Fitting a nanobody to a polar loop of XisI

This site on the XisI protein from Chloroflexota poses a mixed chemical problem. A loop rich in threonine and charged residues lies between hydrophobic patches, so a binder must cover nonpolar surface while making up for the hydrogen bonds that polar groups lose when water is displaced.

The target sequence is: MDRIDDYVEVVRHAVADYANATTFQASTFFSQDDEHDIYSVIVVPDLPRPFPARVVVMARIVGENIVIDEDTTDRPLYEALLRRGIPREKIILAYAGEQPPASN

The starting nanobody (VHH) is: EVQLVESGGGLVQAGGSLGLSCSASGLTFSSNAMGWYRQAPGKQREFVARITSSGSIVYADTVKGRFTISRDNAKNTVYLQMNSLKPEDTAVYYCSSIDEIHPQYWGQGTLVTVSS

Folding the sequences together gives this model.
Amino acid sequence: MDRIDDYVEVVRHAVADYANATTFQASTFFSQDDEHDIYSVIVVPDLPRPFPARVVVMARIVGENIVIDEDTTDRPLYEALLRRGIPREKIILAYAGEQPPASN
Amino acid sequence: EVQLVESGGGLVQAGGSLGLSCSASGLTFSSNAMGWYRQAPGKQREFVARITSSGSIVYADTVKGRFTISRDNAKNTVYLQMNSLKPEDTAVYYCSSIDEIHPQYWGQGTLVTVSS
């Protein structure tokens, strides 16, 4: 996989799969911002709310990199991206403090 | 009722080591990811480490190489071994359990203070 447009479809599909997860007393929603290539799943707890609504996974395509801003899951998104053919060096685990290569 | 209880916090000199543990009850421990987070005064809670039910591990870059997360499913316990501690590691450390997609339960925290 060597084109950014191919990454968009792979990333979007991989993130969207998290909206199908079973959650205890909560709902999940896929959300995307196509203009900025941002894909996310948000969890919203049922009433009464024992925790706030929050981002479960969030990925952005930034230049040639896939930046994962959030992943709170038991099945890491980066592993799903690896299985779909995205090289590890293109994946930046921002939620863990990794930074993309300098391209200022 | 789900309960997560952290222990092992305390005062340690910079360069020292400290082991934290978190005992879980009221949940199916082996099916949950377990995570450690920390919160310094006046800062947001930040990710430290996570170990999934399948054994995959991710560390925050600031602790990689110094901290080790592990789990013992027979004891319903997750551990955080902290070596080469720095003053910036000073925080309240929280254990969390993740039921598939997000941290659903949190412990009350254990304070770690690293003095210079």

All structures and binding effects described here are predictions, not measurements. Numbering is sequential along each chain and follows no antibody scheme. Each mutant is made from the running best, and replaced residues always belong to the binder.

The first mutant is A33S, at a CDR1 alanine that rests against target D74. Predicted affinity falls sharply, and no reliable bound structure emerges. A hydroxyl may be hard to accommodate here, but there are no contacts to confirm this.

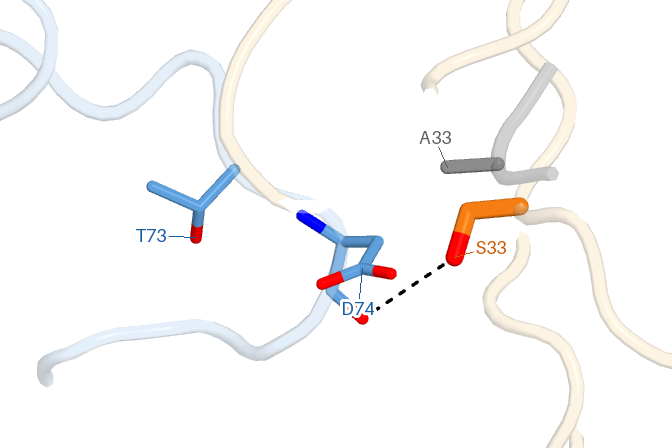
A33S beside target T73 and D74, with the old side chain gray, the new one orange and target residues blue. Here and below, any dashes link polar atoms that lie close in one sampled model; the discussion ignores those that don't recur across predictions.

In CDR2, T52H, S56H and V58L come together. T52 touches target D74 and P76, S56 hydrogen-bonds to target E79, and V58 meets target Y95. The mutant is predicted to bind far more weakly and cannot be placed with confidence. Crowding is plausible, since all three side chains grow.

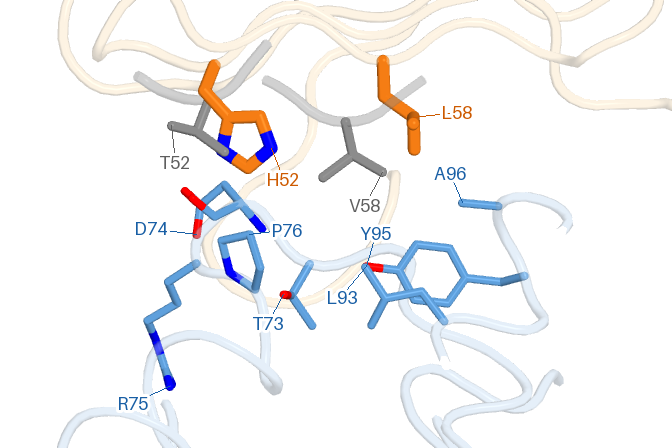
T52H and V58L near target D74, P76 and Y95.

T52K alters only the threonine lying against target D74 and P76. It is computed to be strongly unfavorable, with no dependable pose. Although lysine could pair with aspartate, this spot probably suits a compact side chain.

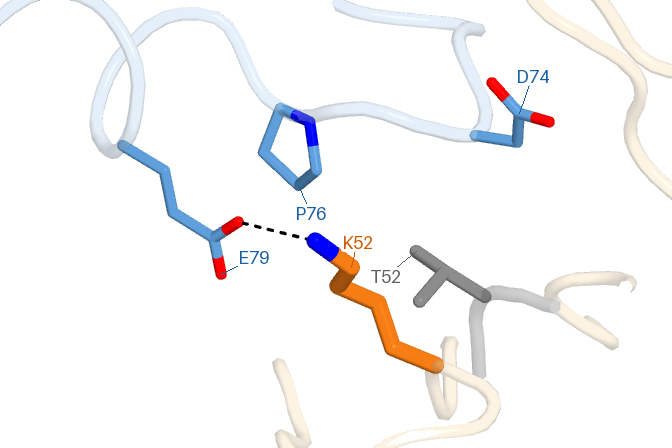
T52K with target D74, P76 and E79.

Y59F removes the hydroxyl from a CDR2 tyrosine that grazes target A96. Predicted affinity is essentially unchanged. Phenylalanine is just as peripheral, and tyrosine stays.

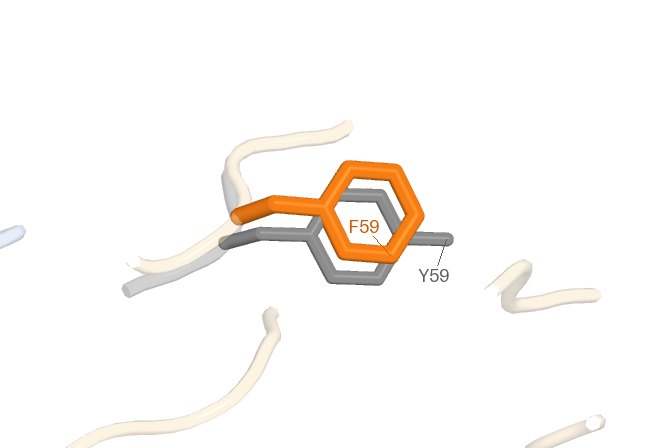
Y59F, with no target residue close enough to draw.

S31N replaces a CDR1 serine in marginal contact with target D74. It is expected neither to help nor to hurt, and is not kept. Asparagine remains at the margin, and a new salt bridge between binder E100 and target R75 brings no evident benefit.

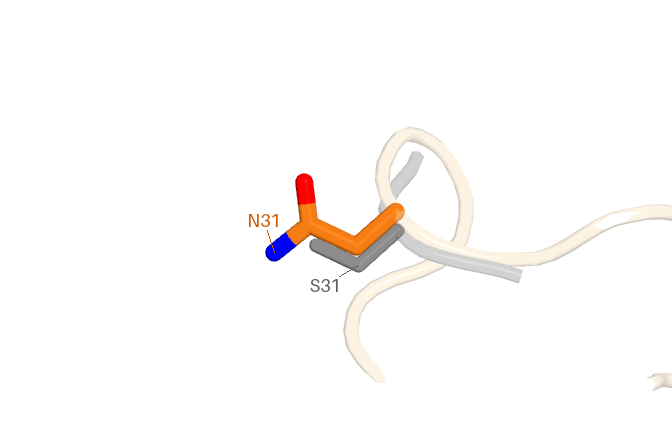
S31N, with no target residue in drawing range.

A33G removes the methyl group that meets target D74. Predicted affinity rises, making this the running best. The glycine backbone hydrogen-bonds to D74, binder I98 also reaches that aspartate, and binder E100 pairs with target R75. Losing the methyl probably lets the aspartate approach the main chain.

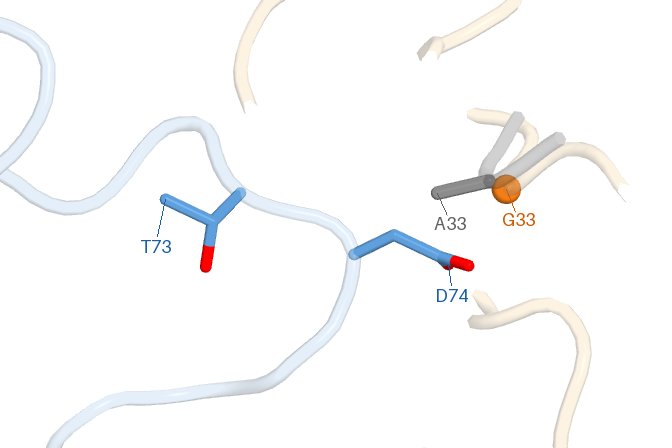
A33G beside target T73 and D74.

The next mutant combines S31D, at the fringe of target D74, with H102G and P103I in CDR3. H102 touches target F51, while P103 lies against target T72 and bonds through its backbone to target R54. The mutant is predicted to bind more tightly, and all three replacements are carried forward. D31 stays peripheral, the G102 backbone bonds to target T72, and I103 covers target V43 and F51. Binder I98 and Q104 also gain contact with T72, though some packing is lost elsewhere. CDR3 may now match the polar loop and hydrophobic patch better, but no single replacement can be credited.

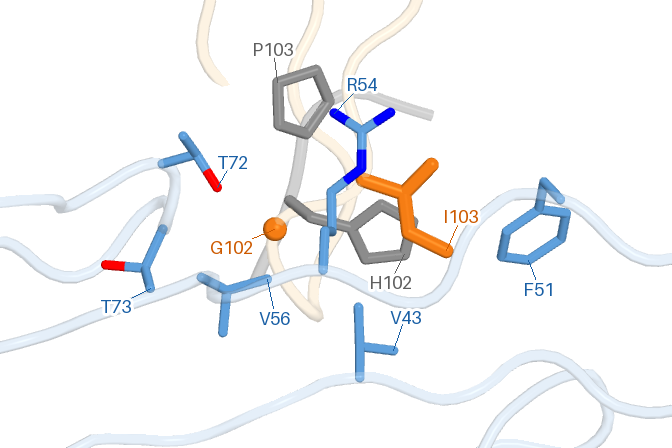
H102G and P103I among target V43, F51, R54 and T72.

G33L, D99E and Q104I change the glycine bonded to target D74, a CDR3 aspartate that skims the same residue, and a CDR3 glutamine against target T72. The combination is expected to hurt. L33 now touches T72, E99 and I104 engage target R54, and the backbone bonds from binder positions 33 and 102 disappear. Losing these bonds to the loop may outweigh the new contacts.

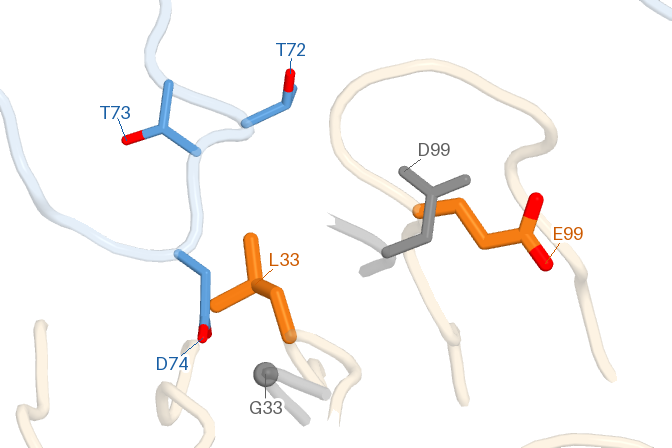
G33L and D99E near target T72, T73 and D74.

D99N neutralizes the aspartate that skims target D74. Predicted affinity holds steady, and the running best stands. Asparagine makes equally little contact, suggesting that this charge matters little.

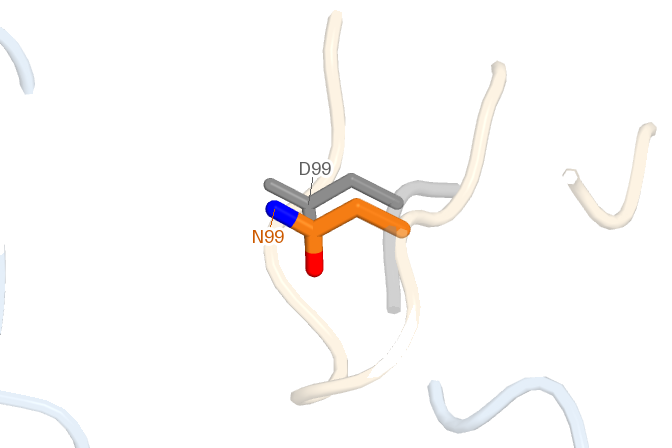
D99N, with no target residue near enough to show.

D31H, V58F and Q104Y put rings at positions that respectively graze target D74, touch target Y78 and touch target T72. Predicted affinity falls steeply. With no trustworthy pose, excess bulk is only a guess at the cause.

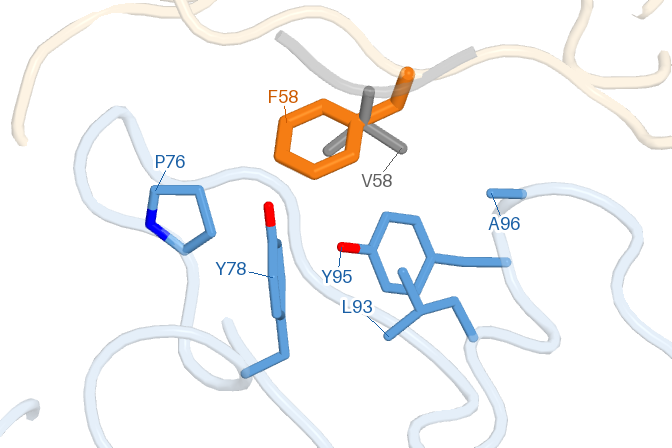
V58F among target P76, Y78, L93 and Y95.

G102L adds a side chain where the backbone bonds to target T72. The effect is computed to be neutral, so glycine stays. Leucine touches target V56 and its backbone bonds to target R54, while binder I103 loses target V43. Gains and losses appear to cancel.

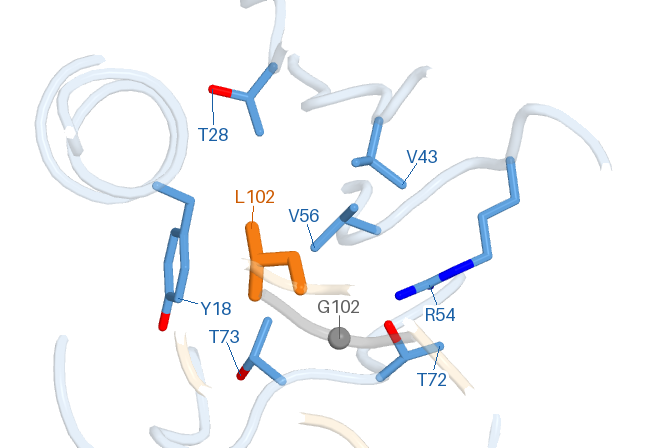
G102L near target V43, R54, V56 and T72.

I98T replaces a CDR3 isoleucine lying against target T72 and T73. It is computed to be favorable and joins the running best. Threonine keeps both contacts, adds target D74 and hydrogen-bonds to the T72 backbone. The backbones of binder D99 and E100 also gain bonds to target D74 and R75, respectively. A smaller branched side chain probably lets the two loops settle closer.

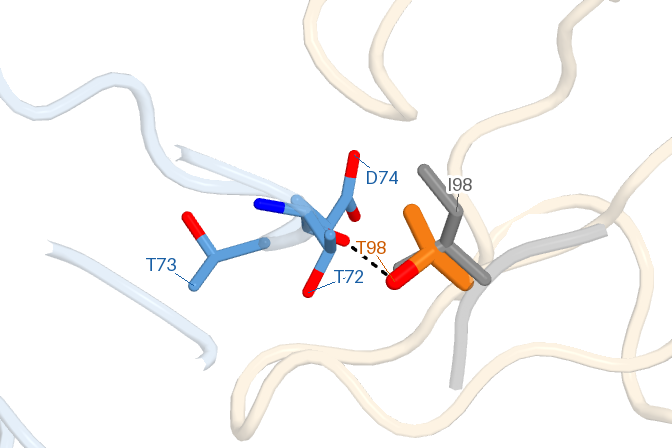
I98T against target T72, T73 and D74.

D99N returns, now that the aspartate shares a backbone-to-backbone hydrogen bond with target D74. Predicted binding is about the same, and aspartate stays. Asparagine preserves the bond, which needs no side-chain atoms.

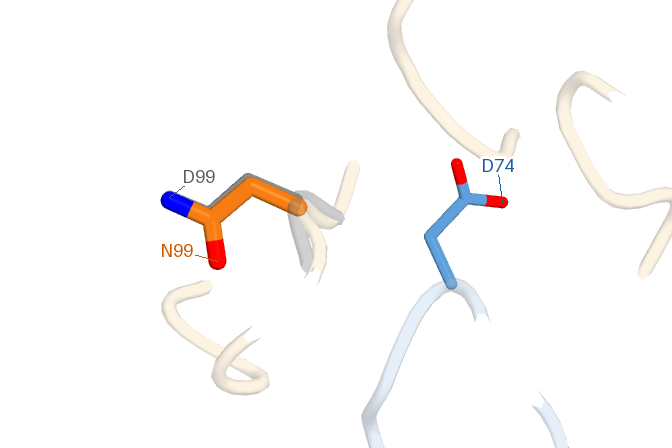
D99N beside target D74.

G33V, S53R and G102Y follow. G33 and the CDR2 residue S53 both hydrogen-bond to target D74, and G102 bonds to target T72. This mutant is predicted to bind more weakly. R53 forms a salt bridge with D74 and Y102 reaches target Y18, A21, T28, V43 and V56, but the pose shifts, V33 lacks glycine's hydrogen bond, and binder T98 lets go of T72. The added contacts seem not to repay the disturbed fit on the loop.

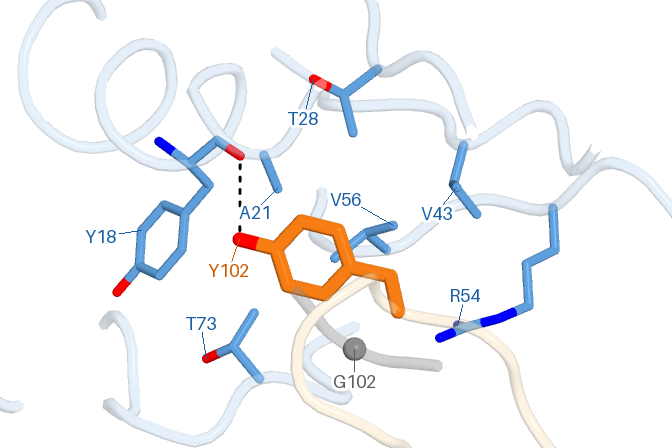
G102Y among target Y18, A21, T28, V43 and V56.

D99P places proline where the backbone bonds to target D74. Predicted affinity drops greatly. That bond vanishes, as do those from binder E100 to target R75 and binder G102 to target T72. Since asparagine is tolerated, the likely cause is proline's missing amide hydrogen and constrained backbone.

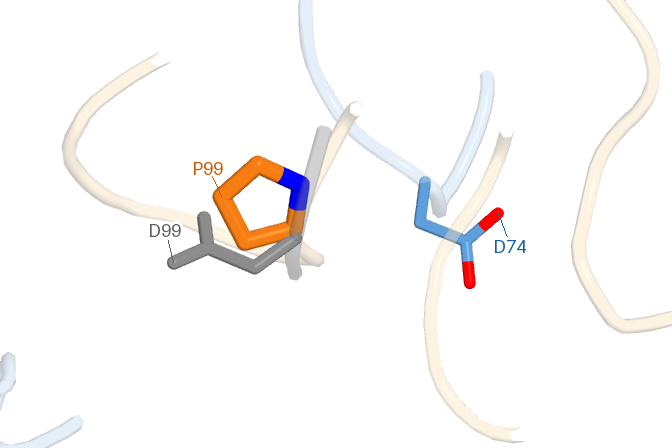
D99P beside target D74.

Y59F is tried on the present running best, where the tyrosine still only brushes target A96. It is computed to make no real difference and is not kept. Phenylalanine likewise hardly reaches the target.

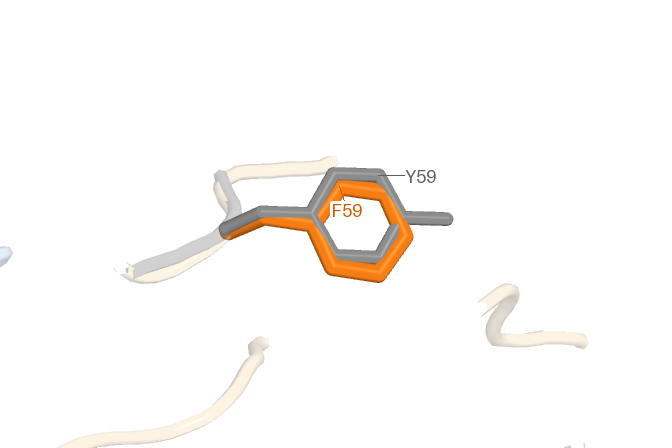
Y59F, with no target residue close enough to show.

T98V, D99N and E100R alter the CDR3 stretch that hydrogen-bonds to target T72, D74 and R75, respectively. Predicted affinity stays level, and the running best is retained. Valine keeps the packing without threonine's hydrogen bond, and both neighboring backbone bonds survive, although R100 brings a like charge close to target R75. Unless the replacements offset one another, size may matter more than the hydroxyl at position 98.

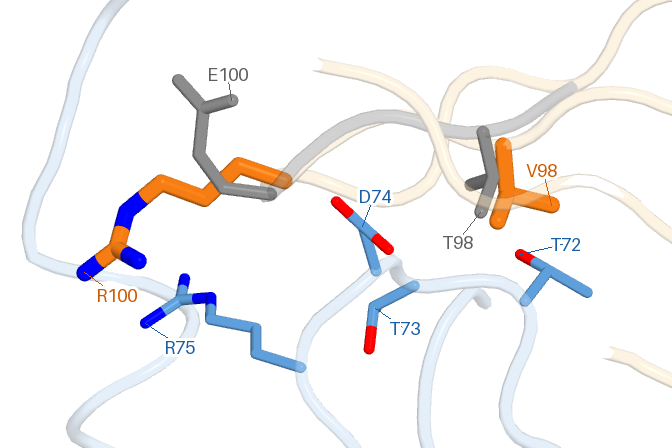
T98V and E100R along target T72, T73, D74 and R75.

S53Y, V58F and G102S change the serine bonded to target D74, the valine against target Y78 and the glycine bonded to target T72. Together they are expected to hurt badly, and no credible complex results. Both mutants containing V58F fare this way, which casts suspicion on it without isolating it.

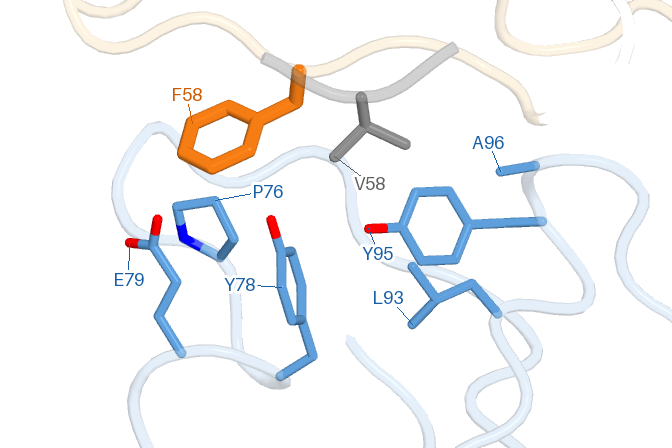
V58F near target P76, Y78, E79 and Y95.

The overall best design carries S31D, A33G, I98T, H102G and P103I. Its interface is modelled with confidence, and it is predicted to bind far more tightly than the starting nanobody.

Its sequence is: EVQLVESGGGLVQAGGSLGLSCSASGLTFSDNGMGWYRQAPGKQREFVARITSSGSIVYADTVKGRFTISRDNAKNTVYLQMNSLKPEDTAVYYCSSTDEIGIQYWGQGTLVTVSS

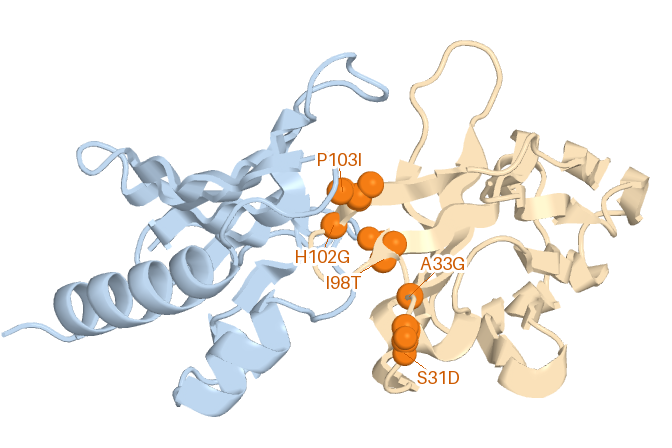
The final complex, with the target pale blue, the binder pale orange and side chains that differ from the start as orange spheres.

The predictions favor a binder that lays its backbone close to the target loop from T72 to R75. That means glycine at binder position 33, a small branched residue such as threonine at 98, and a main chain free to hydrogen-bond at 99 and 100, where charge seems secondary. Compact T52 and S53 on the binder complete the fit around target D74.

Around this center, the favored design sets hydrophobic I103 against target V43 and F51, V58 against target Y78, and framework F47 against target Y95 and A96. Binder R50, S56, D61 and K64 add polar contacts, though none is tested alone. Position 102 accepts glycine or leucine, and 31 and 59 tolerate the conservative replacements tried. The predictions argue against serine at 33, lysine at 52 and proline at 99 and, less certainly because the replacements come in groups, against added bulk at 33, 53 and 58.